A tryptophan, set between an aspartate and a histidine on one strand, marked the site on this DUF1488 family protein from Rheinheimera. Around it lay further strands, a short stretch of helix and acidic loops. The binder was an antibody Fv, numbered sequentially along each chain; its residues are labelled VH or VL, and unlabelled residues are the target's. All structures and effects on binding came from prediction, and none was measured.

Target: MINGITLTAQEALQQFSLPQLIGRKCVVVAQAYGNGSVDMVFGEIADPAACEIDEEKTAALFVEYQANDDWHIVDLEADAPLVLLEETA

Starting design: VH: EVQLVESGGGLVQPGGSLRLSCVASGLTIGFFEMSWVRQAPGKGLEWVSAIGRRTDNTYYSDSVKGRFTISRDSSMNTLYLQMDSLRVEDTAVYFCARMVDRLSSSRPGWSLYALYWGQGTLVTVSS VL: QSVVTQPPSVSAAPGQKVTISCSGGSFNIGSNPVSWYQQLPGTAPKLLIYDNSKRRSGIPDRFSGSKSGTSATLDITGLQTGDEADYYCGTRDDSSRSVVFGGGTKLTVL

Modelled complex:
Amino acid sequence: MINGITLTAQEALQQFSLPQLIGRKCVVVAQAYGNGSVDMVFGEIADPAACEIDEEKTAALFVEYQANDDWHIVDLEADAPLVLLEETA
Amino acid sequence: EVQLVESGGGLVQPGGSLRLSCVASGLTIGFFEMSWVRQAPGKGLEWVSAIGRRTDNTYYSDSVKGRFTISRDSSMNTLYLQMDSLRVEDTAVYFCARMVDRLSSSRPGWSLYALYWGQGTLVTVSS
Amino acid sequence: QSVVTQPPSVSAAPGQKVTISCSGGSFNIGSNPVSWYQQLPGTAPKLLIYDNSKRRSGIPDRFSGSKSGTSATLDITGLQTGDEADYYCGTRDDSSRSVVFGGGTKLTVL
Repeated sequence: MINGITLTAQEALQQFSLPQLIGRKCVVVAQAYGNGSVDMVFGEIADPAACEIDEEKTAALFVEYQANDDWHIVDLEADAPLVLLEETA
Repeated sequence: EVQLVESGGGLVQPGGSLRLSCVASGLTIGFFEMSWVRQAPGKGLEWVSAIGRRTDNTYYSDSVKGRFTISRDSSMNTLYLQMDSLRVEDTAVYFCARMVDRLSSSRPGWSLYALYWGQGTLVTVSS
Repeated sequence: QSVVTQPPSVSAAPGQKVTISCSGGSFNIGSNPVSWYQQLPGTAPKLLIYDNSKRRSGIPDRFSGSKSGTSATLDITGLQTGDEADYYCGTRDDSSRSVVFGGGTKLTVL
């Protein structure tokens, strides 16, 4: 069973500090297609230091996910939705 | 402030071996996808090999598969390219590159590009 | 021979505009963002443009990129003699999961 809260990346940053978010499990859109379909992924909020270009933040949040043993990064703009999953103890 | 410095190039006979090194500073090499890109004299850029972030999965162009091995040593912050069974057509300047591998919820497609480049090291394969 | 093609050379006078094209297919440029690199004589390539049109920090706005369908362009306005270089486009190739570069374009400023 998957429980979580749906919010935008900006709303998540308004409700939580970045240290509280890093490592949190989430579901995000990794890719949207012109026909209206999307690819959703399970990932975790990443440390921006591992994701920045030239020390500049390129998105509001970064999500890291694993597919086929590779790790990938999804940029979330401020208005991008995510589902923050229930935090485990 | 980010620097990638390649070494280990030189003159070698066909069938020989060389090991290239790329020492990184200003970045932690294991956080990022890293690639080797080569450029034969007077020719364009050709991707050779990559090593994925965190899991060290490796990828090779068809032209080098089975002959070259990419690896890294996080304690030394160094990327390697072991080149075996070298051929004359492997003659090139070899560059180390820190890659950006990025998807976006707001932009279609899978972005992959070389953000930081080393100065290159020359490998000459000649009999 | 790259599956992504560029004209081998272009030229223009100082102060003028030049356009460098980059043509590919559905499973490289058609699907994925394009990057552009400048290689000054005797030096390593340098990233100019990523994600089709975003300039890297420190790159002047007279360099601009765009993409339409399976083609991309780099526009350079206000040409300077220091812009004389080789220019490469690059993109992800979905089948190989790696970067494919265009063949390169030599820009001469006359």

Each candidate was built on, and compared with, the best design so far, termed the baseline.

## Candidate 1: VL 56

Mutating VL Arg56 to Gln was predicted to destabilize the complex. This CDR-L2 arginine had formed a salt bridge with Asp54, whereas the shorter, neutral glutamine only grazed Ile53 and Asp54. The hydrogen bond from VL Ser57 to Glu56 also disappeared. The acidic loop probably favored a long, positively charged partner.

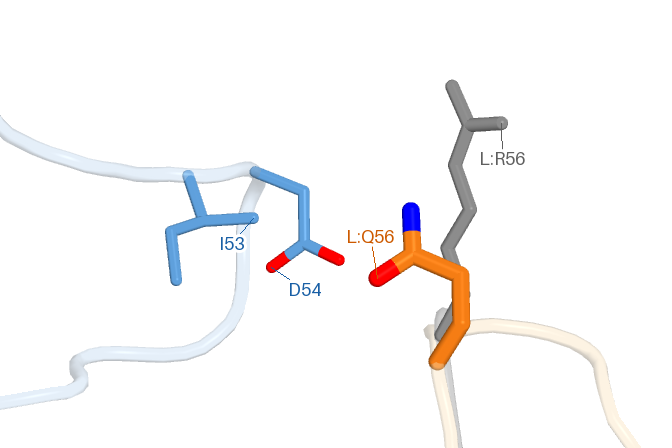
VL Arg56 to Gln near Ile53 and Asp54, with the old side chain gray, the new one orange and target residues blue. These views use one predicted model apiece and draw its polar contacts as dashes; a bond that most other predictions lack is treated as absent in the text.

## Candidate 2: VH 115

VH Leu115 to Ile left predicted stability about the same, and the baseline was kept. Both isomers rested against Ile53 from CDR-H3, suggesting that this hydrophobic contact tolerated a shift in branching.

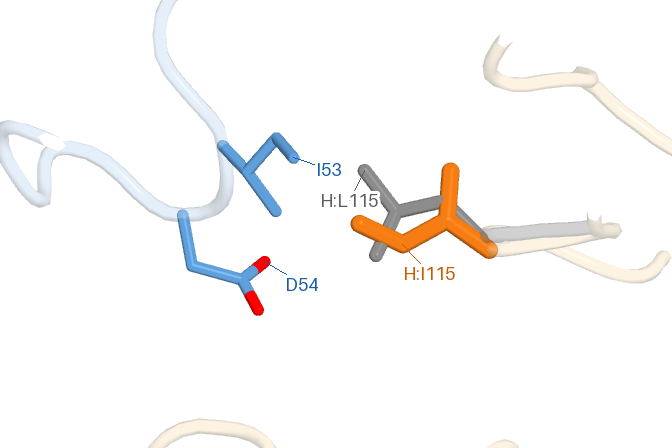
VH Leu115 to Ile, with Ile53 and Asp54.

## Candidate 3: VH 115

With VH Leu115 to Val, no appreciable change in stability was predicted, so leucine stayed. The smaller valine scarcely reached Ile53, but VH Tyr113 gained contact with that residue and may have compensated.

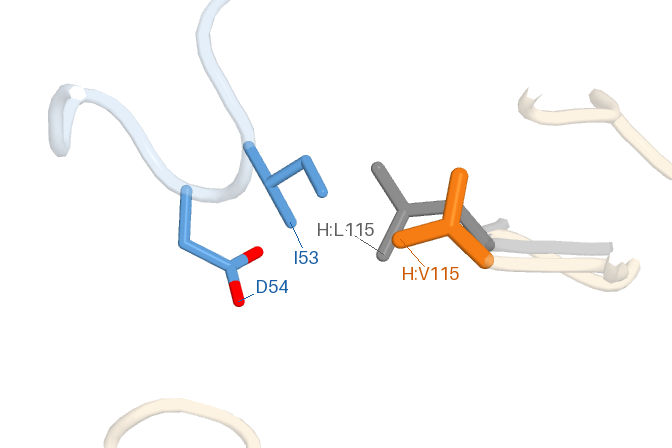
VH Leu115 to Val beside Ile53 and Asp54.

## Candidate 4: VH 101

VH Asp101 to Glu was predicted to stabilize the complex and became the baseline. Both carboxylates hydrogen-bonded to His72. Further along CDR-H3, VH Arg102 now lay against Cys51 and VH Leu103 against Ala30. The extra methylene may have let the loop settle closer while preserving the histidine bond.

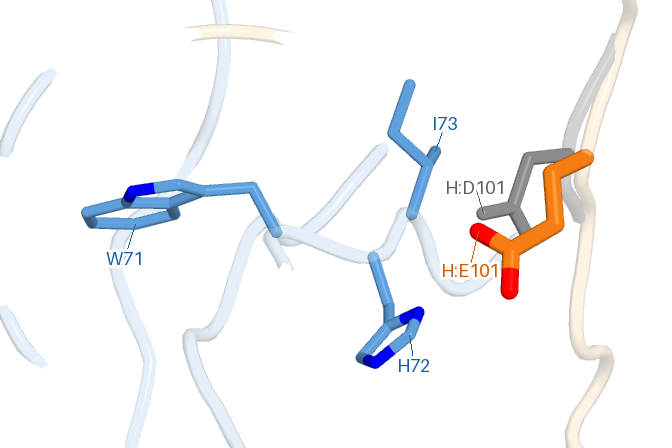
VH Asp101 to Glu, with Trp71, His72 and Ile73.

## Candidate 5: VH 54

Replacing VH Arg54 with Asn was predicted to destabilize the complex. From CDR-H2, the arginine had paired with Glu64 and leaned on Trp71; asparagine hardly met either. Arginine's charge and long, flat-ended side chain likely suited a carboxylate lying near an aromatic ring.

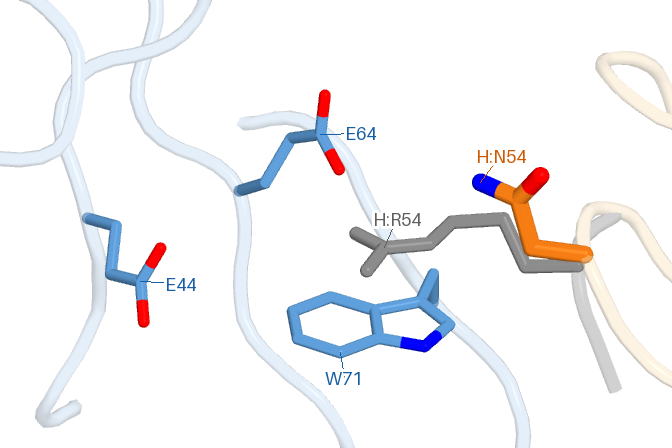
VH Arg54 to Asn, with Glu44, Glu64 and Trp71.

## Candidate 6: VH 110

For VH Trp110 to Phe, the prediction was a less stable complex. Phenylalanine preserved the CDR-H3 contact with His72, and VH Ser106 gained a hydrogen bond to Glu77, but VH Leu103 lost Ala30. The larger indole may have covered the histidine better or supported the loop's shape.

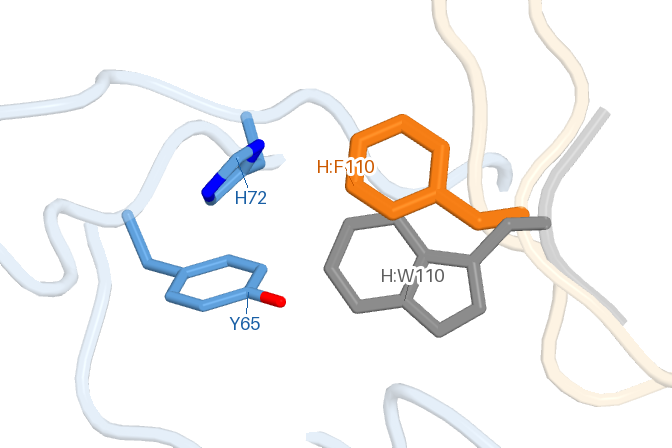
VH Trp110 to Phe near Tyr65 and His72.

## Candidate 7: VL 57

VL Ser57 to Val was predicted to be roughly neutral and was not retained. Serine had only brushed Glu56 in this baseline, while valine sat against it. Nonpolar contact with a charged loop residue apparently offered little.

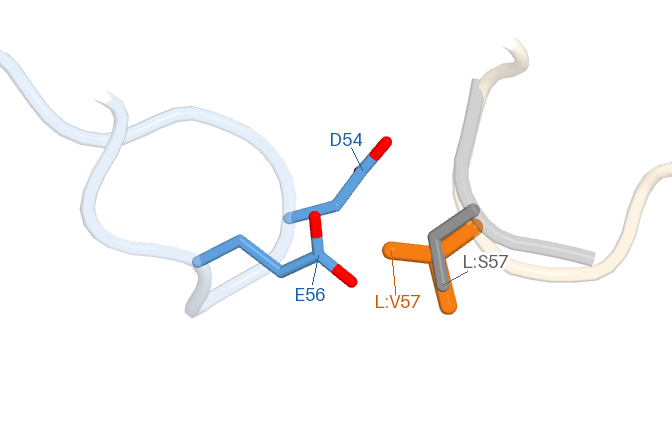
VL Ser57 to Val, with Asp54 and Glu56.

## Candidate 8: VH 102 and VL 57

Together, VH Arg102 to Val and VL Ser57 to Trp were predicted to destabilize the complex. In CDR-H3, valine kept contact with Ile73 and Asp75 but gave up the salt bridge to Asp75 and the hydrogen bond to the Cys51 backbone. The tryptophan lay against Glu56. Losing arginine's polar interactions was a plausible cause, although neither mutation was tested alone.

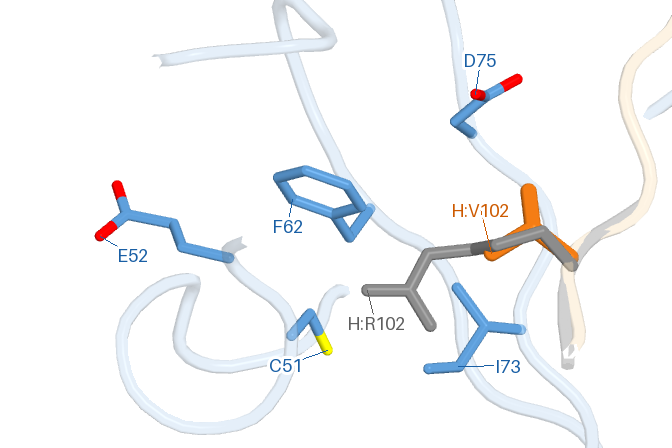
VH Arg102 to Val, with Cys51, Glu52, Phe62, Ile73 and Asp75.

## Candidate 9: VH 107

A less stable complex was predicted for VH Arg107 to Asn. Neither side chain made a persistent target contact from this CDR-H3 position, so the contacts did not explain the result. Weaker long-range attraction to the acidic surface was one possibility.

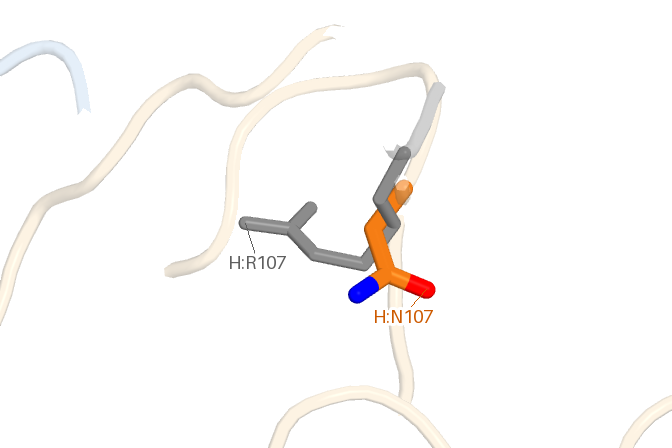
VH Arg107 to Asn, with no target residue near enough to be drawn.

## Candidate 10: VH 31 and VH 103

The combination of VH Phe31 to Arg and VH Leu103 to Gln was predicted to stabilize the complex, and both were carried forward. In CDR-H1, phenylalanine had only skimmed Ala50, and arginine found no lasting partner. In CDR-H3, glutamine exchanged leucine's nonpolar contacts with Tyr65 and Val74 for a hydrogen bond to Tyr65. It kept the Ala30 contact and the backbone hydrogen bonds with Ile73 and Asp75. An amide may have suited the tyrosine hydroxyl, and added positive charge the acidic target, but the contributions could not be separated.

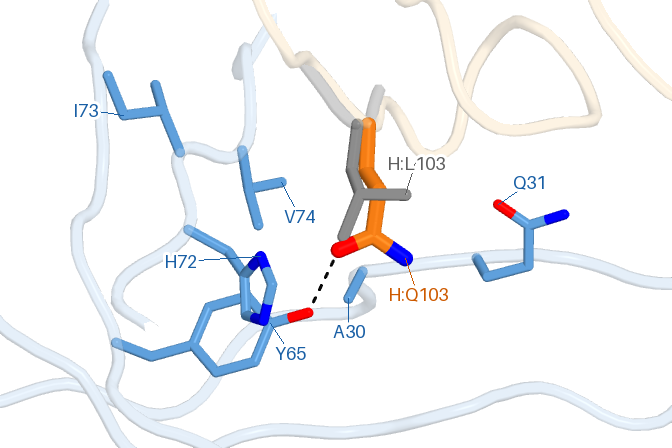
VH Leu103 to Gln among Ala30, Gln31, Tyr65, His72, Ile73 and Val74.

## Candidate 11: VH 32 and VH 101

Pairing VH Phe32 to Ser with VH Glu101 to Asn made little difference to predicted stability, and the baseline stood. The CDR-H1 ring's contact with Ala50 was lost, as were the hydrogen bond from VH 101 to His72 and the hold of VH Arg102 on Cys51. Serine only grazed Glu52, but VH Thr28 and VH Arg98 formed new hydrogen bonds to that residue, perhaps offsetting the losses.

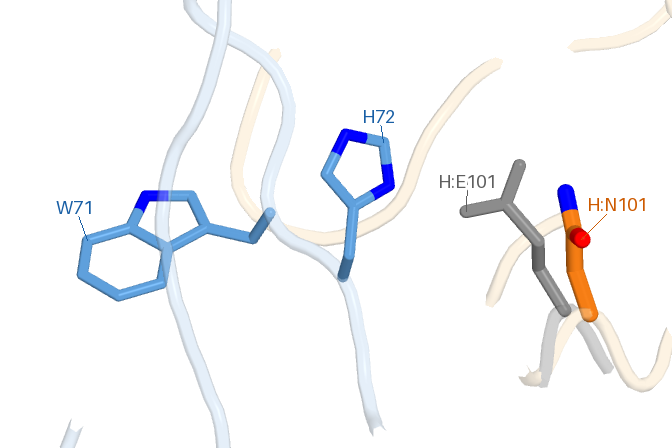
VH Glu101 to Asn beside Trp71 and His72.

## Candidate 12: VH 109

VH Gly109 to Tyr was predicted to destabilize the complex severely. Both residues made only glancing contact with Gln31. Elsewhere, hydrogen bonds from VH Asn57 to the Asp69 backbone and from VL Ser57 to Glu56 were lost while other contacts formed, which hardly explained so large an effect. CDR-H3 may have needed glycine's backbone freedom or lacked room for a ring.

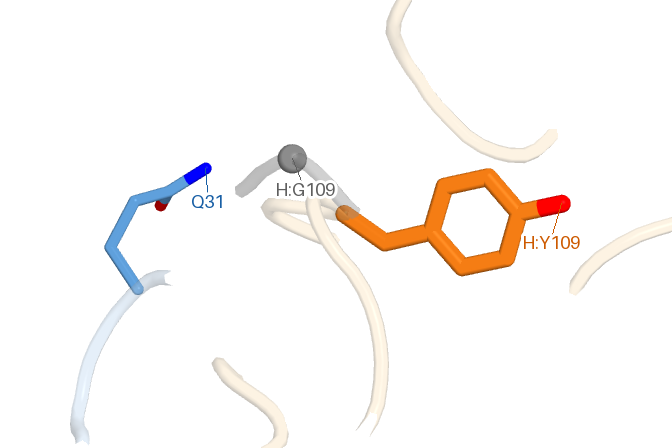
VH Gly109 to Tyr next to Gln31.

## Candidate 13: VH 102 and VL 56

Combining VH Arg102 to Leu with VL Arg56 to Asn gave a predicted loss of stability. Leucine still met Ile73 and Asp75, but the Asp75 salt bridge and Cys51 contacts were gone. Asparagine lost Asp54, and nearby VH Tyr116, VL Tyr50 and VL Ser57 also released that loop. The result agreed with candidates 1 and 8, without showing how much each arginine contributed.

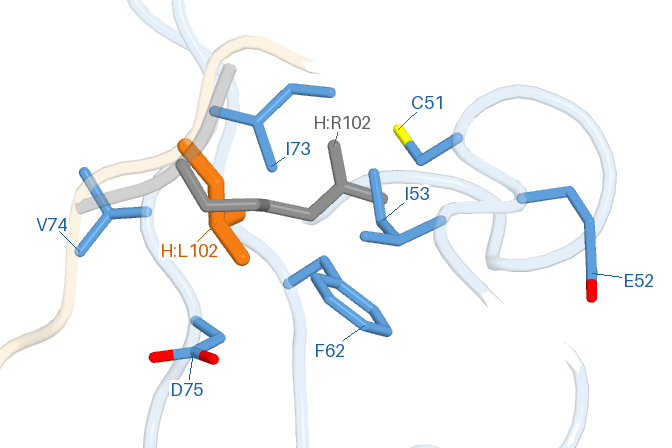
VH Arg102 to Leu, with Cys51, Glu52, Ile53, Phe62, Ile73, Val74 and Asp75.

## Candidate 14: VH 57 and VH 110

VH Asn57 to Lys, made alongside VH Trp110 to Leu, was predicted to destabilize the complex. The CDR-H2 asparagine had hydrogen-bonded to Asp70 and the Asp69 backbone, whereas lysine merely brushed Asn68 and Asp69. Leucine no longer held His72, and the salt bridge from VL Arg97 to Asp70 vanished. Either mutation could have been responsible, but a positive charge near aspartates did not guarantee a salt bridge.

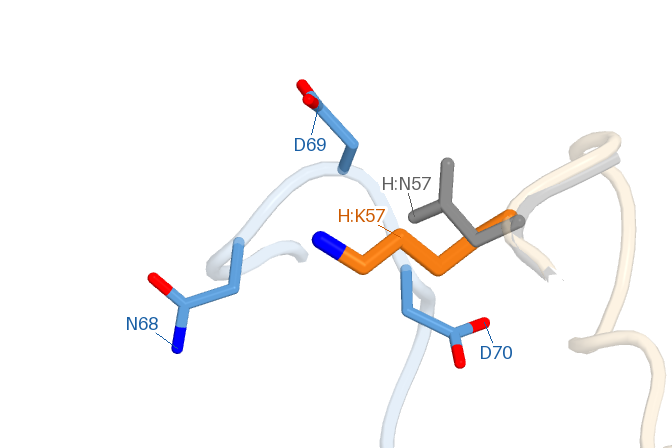
VH Asn57 to Lys near Asn68, Asp69 and Asp70.

## Candidate 15: VH 105

Changing VH Ser105 to Met was predicted to stabilize the complex, and the mutation was retained. Serine had contacted Val29; methionine extended from CDR-H3 to Ala80 and Pro81 as well. Its long, flexible side chain probably covered a nonpolar patch that serine could not span. VH Arg107 also gained a salt bridge with Asp75.

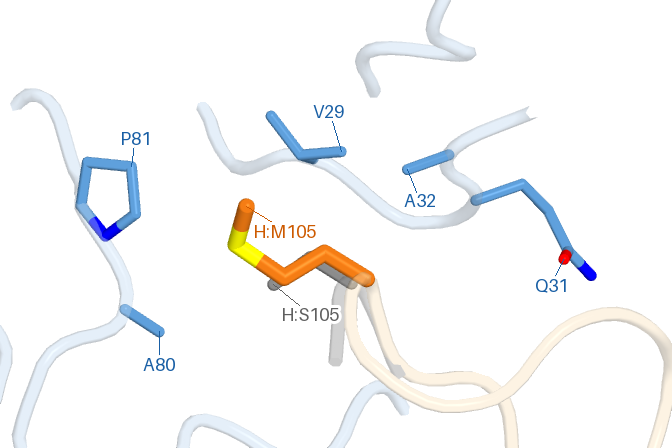
VH Ser105 to Met, with Val29, Gln31, Ala32, Ala80 and Pro81.

## Final design

Candidate 15 was the best overall. It carried VH Phe31 to Arg, VH Asp101 to Glu, VH Leu103 to Gln and VH Ser105 to Met. Its complex was predicted to be far more stable than the starting one, with a confidently modelled interface.

Final sequence: VH: EVQLVESGGGLVQPGGSLRLSCVASGLTIGRFEMSWVRQAPGKGLEWVSAIGRRTDNTYYSDSVKGRFTISRDSSMNTLYLQMDSLRVEDTAVYFCARMVERQSMSRPGWSLYALYWGQGTLVTVSS VL: QSVVTQPPSVSAAPGQKVTISCSGGSFNIGSNPVSWYQQLPGTAPKLLIYDNSKRRSGIPDRFSGSKSGTSATLDITGLQTGDEADYYCGTRDDSSRSVVFGGGTKLTVL

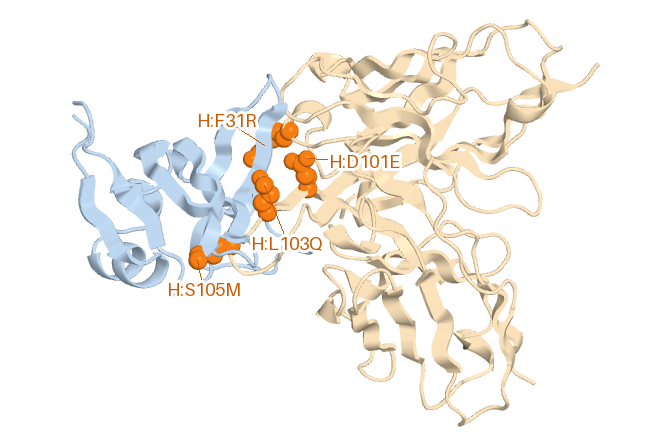
The whole final complex, with the target pale blue, the binder pale orange and side chains that differ from the start as orange spheres.

## What the predictions favored

CDR-H3 carried the center of the interface, pairing its backbone with Ile73 and Asp75. The predictions favored glutamate over aspartate at VH 101 and tryptophan at VH 110, both facing His72, and methionine at VH 105 for the Val29, Ala80 and Pro81 patch. Glutamine at VH 103, bonded to Tyr65, was favored jointly with arginine at VH 31.

Around this center, the predictions favored arginine at VH 54 for Glu64 and Trp71, at VL 56 for Asp54, and at VH 107. Arginine at VH 102, facing Asp75, and asparagine at VH 57, facing Asp70, also appeared worth keeping, though only paired mutations tested them. VH 115 tolerated other branched hydrophobic residues, and VL 57 tolerated valine.

The changes to avoid, on these predictions, were replacing those arginines with neutral residues, shrinking VH Trp110 and, above all, putting a bulky ring in place of VH Gly109.